Antibody Fv design against an archaeal biotin--protein ligase

The target is a biotin--protein ligase from a Micrarchaeota archaeon, possibly a single domain of the enzyme.

Target sequence: MRAEEKVKGGKLVCIELLAEGSTVASVKITGDFFLHPEDAIDSLERSLMGVDLASGESEIAARLKKALGDSQLIGASPDDLARLFRKAVIG

Starting Fv: VH: EVQLQQSGPELVKPGASVKISCKASGYTFTKRYMNWVKQSPEKSLEWIGEMYPGLEVVTYNQNFKAKATLTVDQSSSTAYMQLKSLTSEDSAVYYCARLLISSSLPGVYSLDVWGTGTTVTVSS VL: DIQMTQSPASLSASVGATVTITCRTSENIDGRLAWYQQRQGKSPQLLVYAASNLADGVPSRFSGSGSGTQYSLKINSLQSEDVARYYCQHRDFSQATFGGGTQLEIK

The predicted pose of the binder on its target:
């Protein structure tokens, strides 16, 4: 399952998901956004592990925002990533 | 039926604080963002912030970050907003409002159910 | 921040008329715009989401349209119950912006 789009400001953002049954088994988030510290990407990806594929966009956004914490994300947002998650699942 | 019942009107003095409640019923409180909106006497609307009750994640409008504090009591399905250091500019009607969920339209950020409103009057 | 210019600020029209309210944005918001109705002494109610989708229970005489930086709410066959204040709204992750509102009256 994969989705990508150019988000606000023209940055390309992509999410790739693998599922086991009805839950997320792996997540890869990539794109032209700035993320500091860069290892915060691991926290964002881990926050979605085991999540039900039917989870609503609001829950996904809240999980990502919590995992982001004080880390700096520019060129994408937790809402953008949540939208991409739903797009990847819907197909 | 989905309802957002807010606490009653408040008449307060400058410099005081007030805490407004918003009790949700008819849906799963912990699974939907709760938003807060100010309506001035001139009828302008301003977004204050949002809270995801199940994870207690809050986002504030920067203009309200020093004024408002959003909290929830998950067990009673109640959202709260505290306003501090009140001035006459804080006299307004305050609404809670629920974020729309669309299963078919990713990226929808509309307010589908609004609370009953709470009038705060700061005496001069 | 996104600037929202809603026009007109007020309008008056006869029952049965067609009216249009507009909302212009300072940048492309990609259809992420809602319209609300607020009757005197009541809470706002969602009319339109995602620029053109009617909320449940909204009469079909209401329609939303637009893209990019310009959006419209149209009311066909105006009814006396449509006397209200109307707001457009855009929201992204870190901000939400309402238009200044339009007061609609029946003449």
């Amino acid at each position: 399952m994969r989705a990508e789009e150019k988000v606000k400001g023209g940055k390309l953002v992509c999410i790739e998901l693998l599922a086991e049954g009805s839950t997320v088994a792996s997540v890869k988030i990539t794109g032209d956004f700035f993320l500091h510290p860069e290892d915060a990407i691991d926290s964002l990806e881990r926050s979605l592990m085991g999540v039900d594929l039917a989870s609503g966009e609001s829950e996904i956004a809240a999980r990502l925002k919590k995992a982001l914490g004080d880390s700096q994300l520019i060129g994408a947002s937790p809402d953008d990533l949540a939208r991409l998650f739903r797009k990847a699942v819907i197909g | 039926e989905v309802q957002l019942q807010q606490s009653g009107p408040e008449l307060v003095k400058p410099g005081a604080s007030v805490k407004i409640s918003c009790k949700a019923s008819g849906y799963t409180f912990t699974k939907r963002y709760m938003n807060w909106v100010k309506q001035s006497p001139e009828k302008s609307l301003e977004w204050i912030g949002e809270m995801y009750p199940g994870l207690e994640v809050v986002t504030y409008n920067q203009n309200f970050k020093a004024k408002a504090t959003l909290t929830v009591d998950q067990s009673s399905s109640t959202a709260y907003m505290q306003l501090k250091s009140l001035t006459s500019e804080d006299s307004a009607v305050y609404y809670c409002a629920r974020l729309l969920i669309s299963s078919s339209l990713p990226g929808v950020y509309s307010l589908d159910v609004w609370g009953t409103g709470t009038t705060v009057t700061v005496s001069s | 921040d996104i600037q929202m210019t809603q026009s007109p600020a007020s309008l008056s029209a006869s029952v049965g008329a067609t009216v249009t309210i507009t909302c212009r944005t300072s940048e492309n918001i990609d259809g992420r715009l809602a319209w609300y109705q607020q009757r005197q002494g009541k809470s706002p109610q969602l009319l339109v989401y995602a620029a053109s989708n009617l909320a449940d229970g909204v009469p079909s005489r209401f329609s939303g349209s637009g893209s990019g930086t310009q959006y419209s709410l149209k009311i066909n066959s105006l009814q006396s119950e449509d006397v209200a204040r109307y707001y457009c709204q855009h929201r992204d992750f870190s901000q939400a912006t309402f238009g200044g509102g339009t007061q609609l009256e029946i003449k």

The site is mostly helical, covering the stretches from E57 to K66 and P78 to I90, with loop residues K8, G56 and S77 and strand residue E5 alongside. Binder residues carry H: or L: for the heavy or light chain and are numbered sequentially along each; target residues have no prefix. All structures and outcomes here are computed, not measured.

The first candidate, H:Y33E/H:P106L, looks like a downgrade from the start in silico. In CDR-H1, glutamate gives up the tyrosine's packing on A62 and hydrogen-bonds to S58 and the E59 backbone. In CDR-H3, leucine keeps the proline's contacts with R86 and I90 but loses K87. H:L55 gains a backbone hydrogen bond to K66, while H:Y52 leaves S58 and L:F93 leaves P78. Lost packing may outweigh the new bonds, but neither change can be blamed alone.

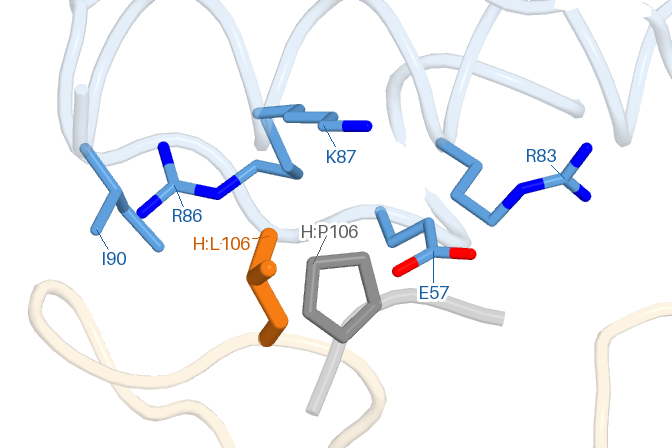
H:P106L near target R83, R86, K87 and I90, with the old side chain gray, the new one orange and target residues blue. Here and below, any dashes link polar atoms that lie close in one sampled model; the text follows the consensus of the predictions, so the two can differ.

The binder with H:Y33D is predicted to bind more avidly than the start. The ring's packing on S58 and A62 gives way to a hydrogen bond with S58, suggesting that this hydroxyl welcomes a short polar partner. This becomes the best design so far.

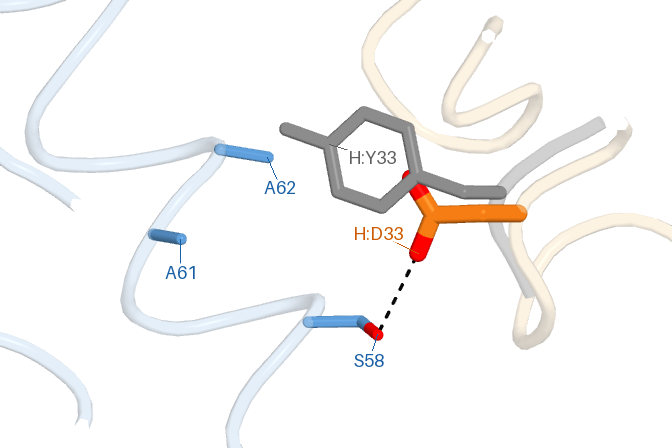
H:Y33D near target S58, A61 and A62.

According to the structural model, adding H:S103T leaves binding about the same. Serine and threonine at this CDR-H3 position both only graze I90, so the extra methyl seems to have little to do. The change is not kept.

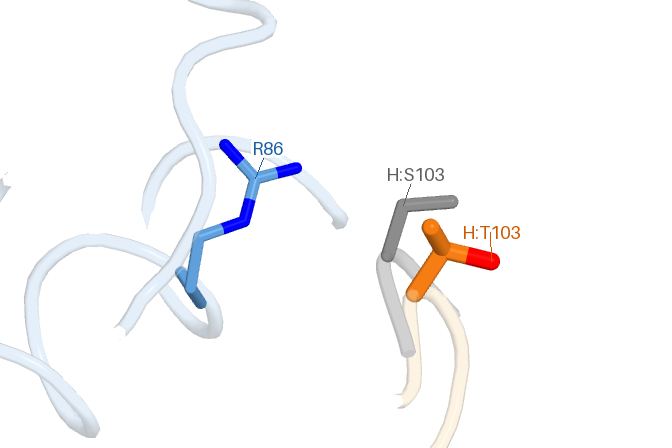
H:S103T near target R86.

Checked in silico, H:I101D looks like an upgrade on the best design so far. The CDR-H3 isoleucine hardly reaches S58, whereas aspartate sits against G56 and hydrogen-bonds to the E57 backbone. Exposed backbone amides at the start of a helix are good partners for a carboxylate, which probably explains the gain. It is carried forward with H:Y33D.

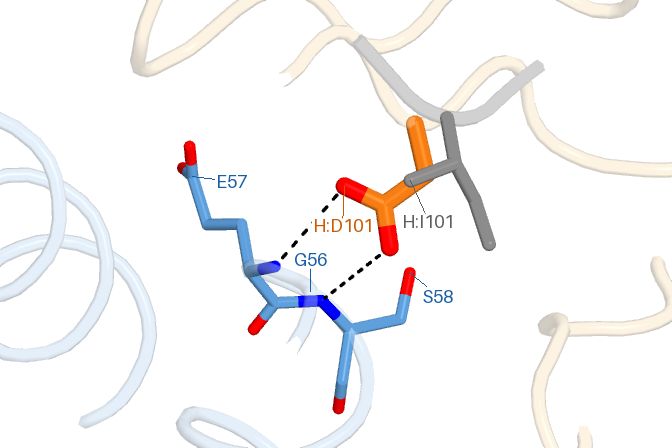
H:I101D near target G56, E57 and S58.

With H:L105H, the binder is expected to bind far less avidly than the best design so far. Neither residue holds a steady target contact, yet the pose shifts. The H:E50 salt bridge to K65 goes, as does the packing of H:V57 on K66 and H:P106 on R83. Leucine may support the shape of CDR-H3, and it stays.

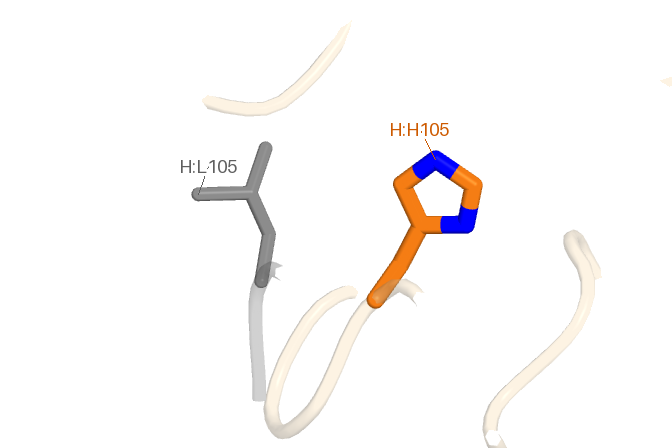
H:L105H, with the old binder laid onto the new pose and no target residue close enough to draw.

In the model, H:D33Y/H:S104E increases binding. The restored tyrosine trades the aspartate's hydrogen bond to S58 for packing on S58 and A62 and a hydrogen bond to K65. H:E104, like the serine before it, only brushes I90. Meanwhile H:D101 gains a hydrogen bond to S58, so it may be taking over the job of H:D33 and freeing that position for a ring. The changes are not tested separately, and both are kept: the best design so far is now the start plus H:I101D/H:S104E.

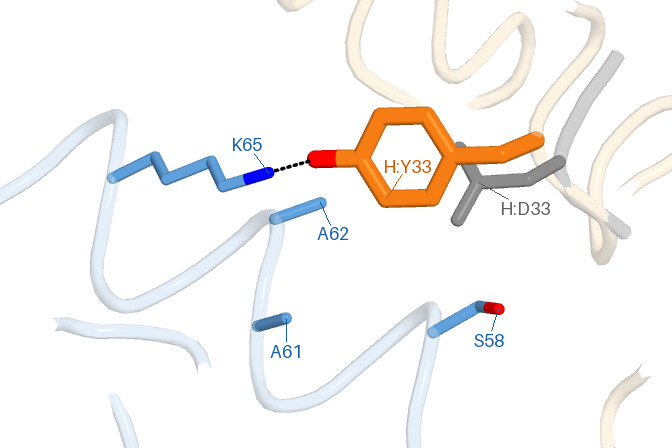
H:D33Y near target S58, A61, A62 and K65.

The computed result for H:L55F looks like a wash. In CDR-H2, phenylalanine keeps the leucine's packing on A62 and R63 and also reaches E59. H:T59 gains a hydrogen bond to K65, but H:Y33 and H:E50 lose their bonds to that lysine and H:V57 comes off A62. Gains and losses appear to cancel, and leucine is retained.

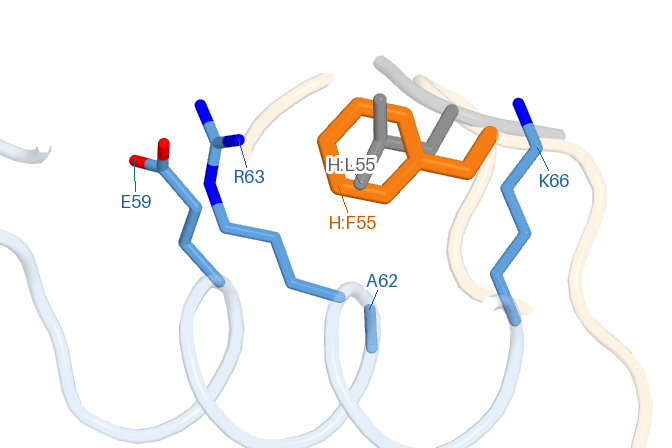
H:L55F near target E59, A62, R63 and K66.

The candidate with H:L55V is predicted to bind far less avidly than the best design so far. Valine leaves A62 and R63 and touches K66, which H:V57 no longer contacts. Since leucine and phenylalanine both serve, the position seems to need more reach than a short, beta-branched side chain offers. Valine is dropped.

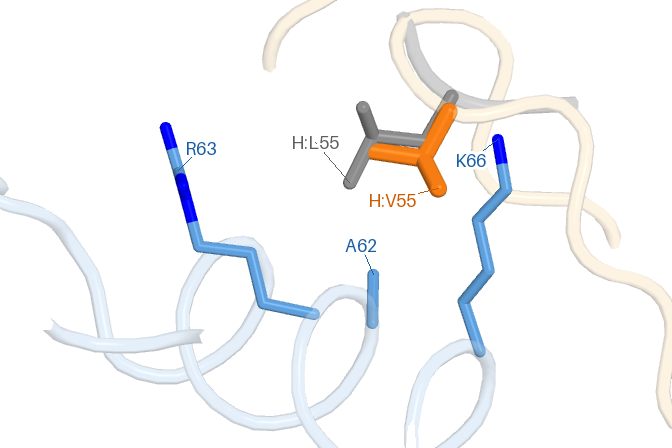
H:L55V near target A62, R63 and K66.

By the structural model, H:E104Q leaves binding essentially unaffected. Both side chains make only glancing contact with I90, though the H:Y33 hydrogen bond to K65 disappears. Neither that bond nor the charge at H:104 seems essential. Glutamate stays.

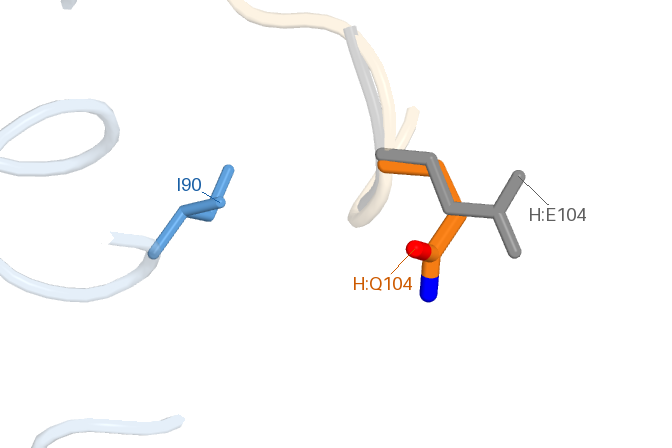
H:E104Q near target I90.

In silico, H:Y52I looks like a large downgrade. Isoleucine in this CDR-H2 position touches the same S58, E59 and A62 as tyrosine. In the light chain, L:D92 loses its salt bridge to K8, while L:R91 moves away from the like charge of K65. The local contacts do not explain the drop, although a flat ring may cover the helix better. Tyrosine is retained.

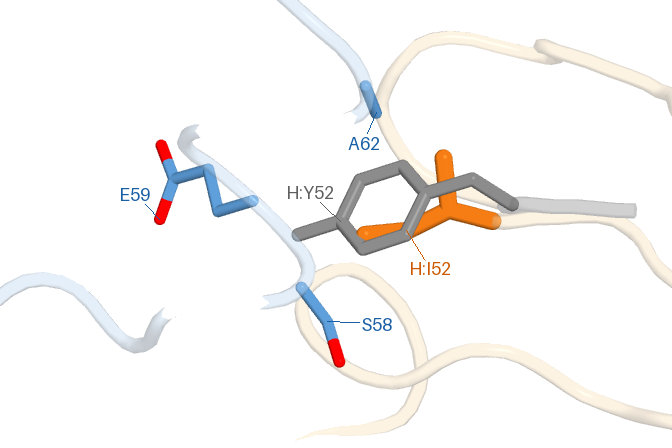
H:Y52I near target S58, E59 and A62.

The binder with H:E104S/H:V108T is expected to bind about as avidly as the best design so far. H:104 remains at the fringe of I90, and neither valine nor threonine at H:108 has a steady target contact. This hints that the earlier gain from H:D33Y/H:S104E owes more to the tyrosine, though the accompanying change prevents a clean test. The pair is not adopted.

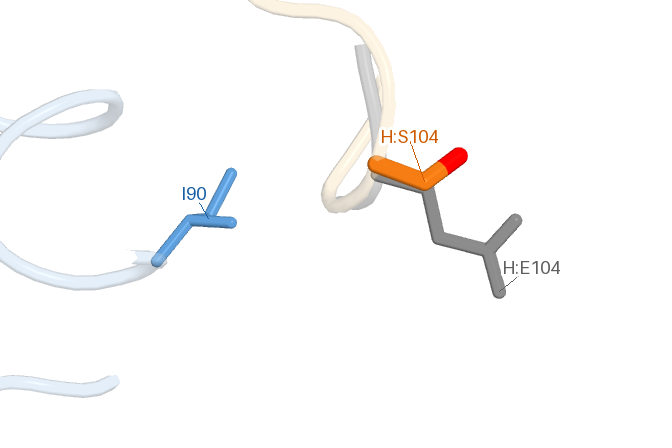
H:E104S near target I90.

According to the model, H:L55F/L:F93A has no clear effect on binding. H:F55 again adds E59 while H:V57 loses A62. In CDR-L3, alanine gives up the ring's packing on K65, S77, P78 and D79, merely skimming S77 and D79. Because H:L55F alone is also neutral, the light-chain ring seems less important than its contacts imply. Neither change is kept.

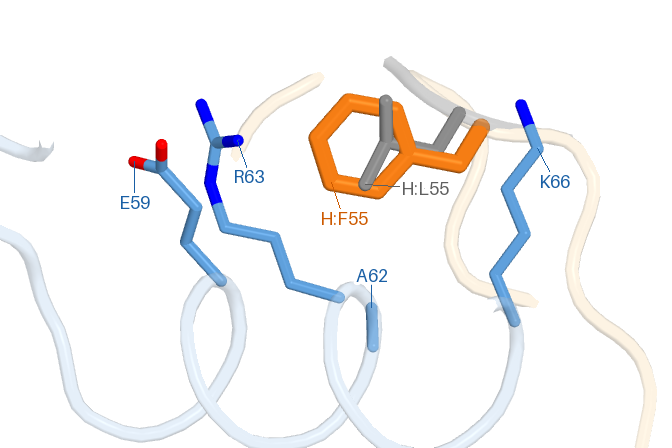
H:L55F near target E59, A62, R63 and K66.

Checked computationally, H:D101N looks like a downgrade. Asparagine only rests on E57, losing the aspartate's contact with G56 and its hydrogen bonds to the E57 and S58 backbone and to S58 itself. The two residues are nearly the same size, so the carboxylate is probably what counts. Aspartate stays.

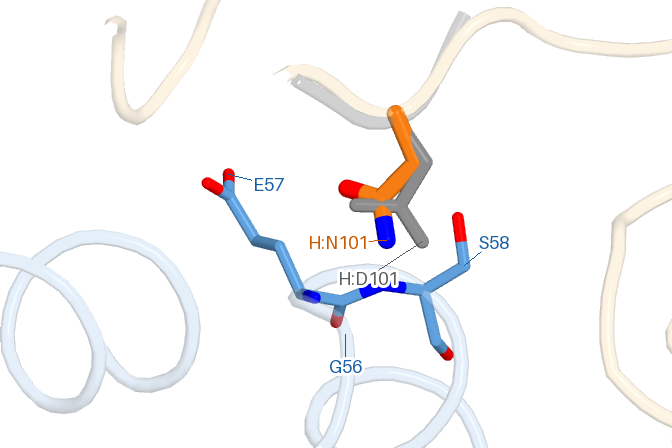
H:D101N near target G56, E57 and S58.

With H:G107Y, predicted binding is far weaker than for the best design so far. The glycine's backbone hydrogen bond to E57 is replaced by tyrosine packing on R83. H:D101 loses its bond to the S58 backbone, and H:P106 comes off R86 and I90. A bulky side chain likely keeps CDR-H3 from seating closely, and the change is dropped.

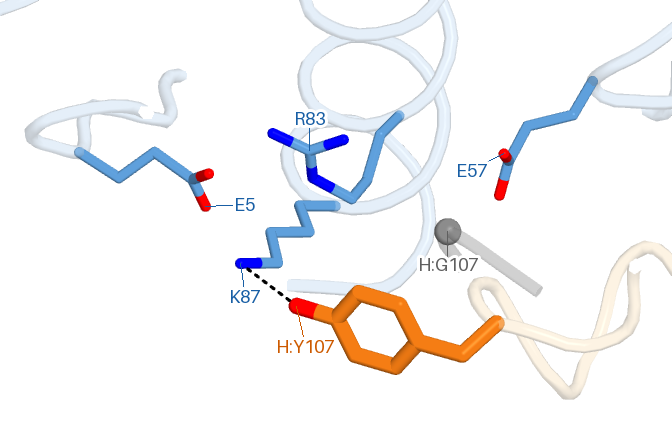
H:G107Y near target E5, E57, R83 and K87.

In the structural model, H:G107R/L:F93T greatly decreases binding. Arginine packs on E57 and forms a salt bridge with D79, but the glycine's backbone bond is gone. Threonine keeps S77 and D79 while losing K65 and P78. H:D101 also loses a hydrogen bond to S58, and H:P106 leaves R86 and K87. The changes are not separated, but the similar disruption with H:G107Y and the apparent tolerance of L:F93A point toward the loss of glycine. Neither is kept.

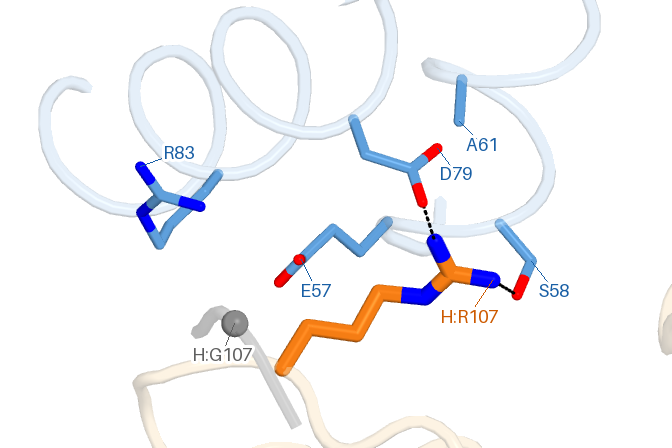
H:G107R near target E57, S58, A61, D79 and R83.

The best design overall is the start plus H:I101D/H:S104E. It is predicted to bind far better than the start, with a confidently modelled interface.

Final Fv: VH: EVQLQQSGPELVKPGASVKISCKASGYTFTKRYMNWVKQSPEKSLEWIGEMYPGLEVVTYNQNFKAKATLTVDQSSSTAYMQLKSLTSEDSAVYYCARLLDSSELPGVYSLDVWGTGTTVTVSS VL: DIQMTQSPASLSASVGATVTITCRTSENIDGRLAWYQQRQGKSPQLLVYAASNLADGVPSRFSGSGSGTQYSLKINSLQSEDVARYYCQHRDFSQATFGGGTQLEIK

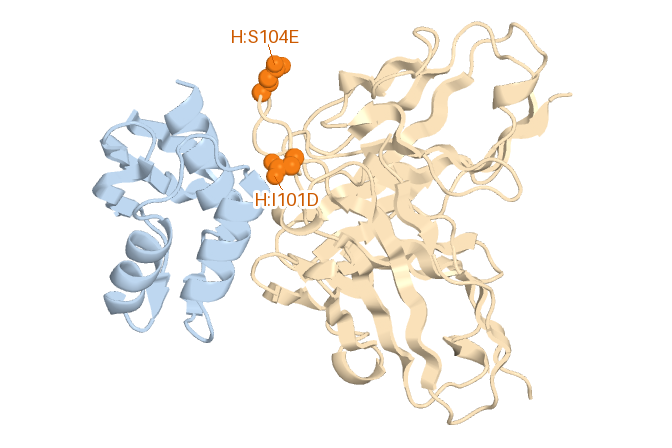
The final complex, with the target pale blue, the binder pale orange and side chains that differ from the start as orange spheres.

The predictions favor a binder that meets the helix start at E57 and S58 with aspartate at H:101, beside a closely seated CDR-H3 with glycine at H:107 and leucine at H:105. Along the helix face around A62, they favor tyrosine at H:52, leucine or phenylalanine at H:55 and, probably, tyrosine at H:33 once H:D101 is present. H:P106 covers R83, R86, K87 and I90, and salt bridges join H:K31 to E59, H:E50 to K65, and L:E27 and L:D92 to K8, though none of these residues is changed on its own. H:103, H:104, H:108 and L:93 appear tolerant of the changes tried. The predictions argue against bulk at H:107, histidine at H:105, asparagine or isoleucine at H:101, and beta-branched residues at H:52 or H:55.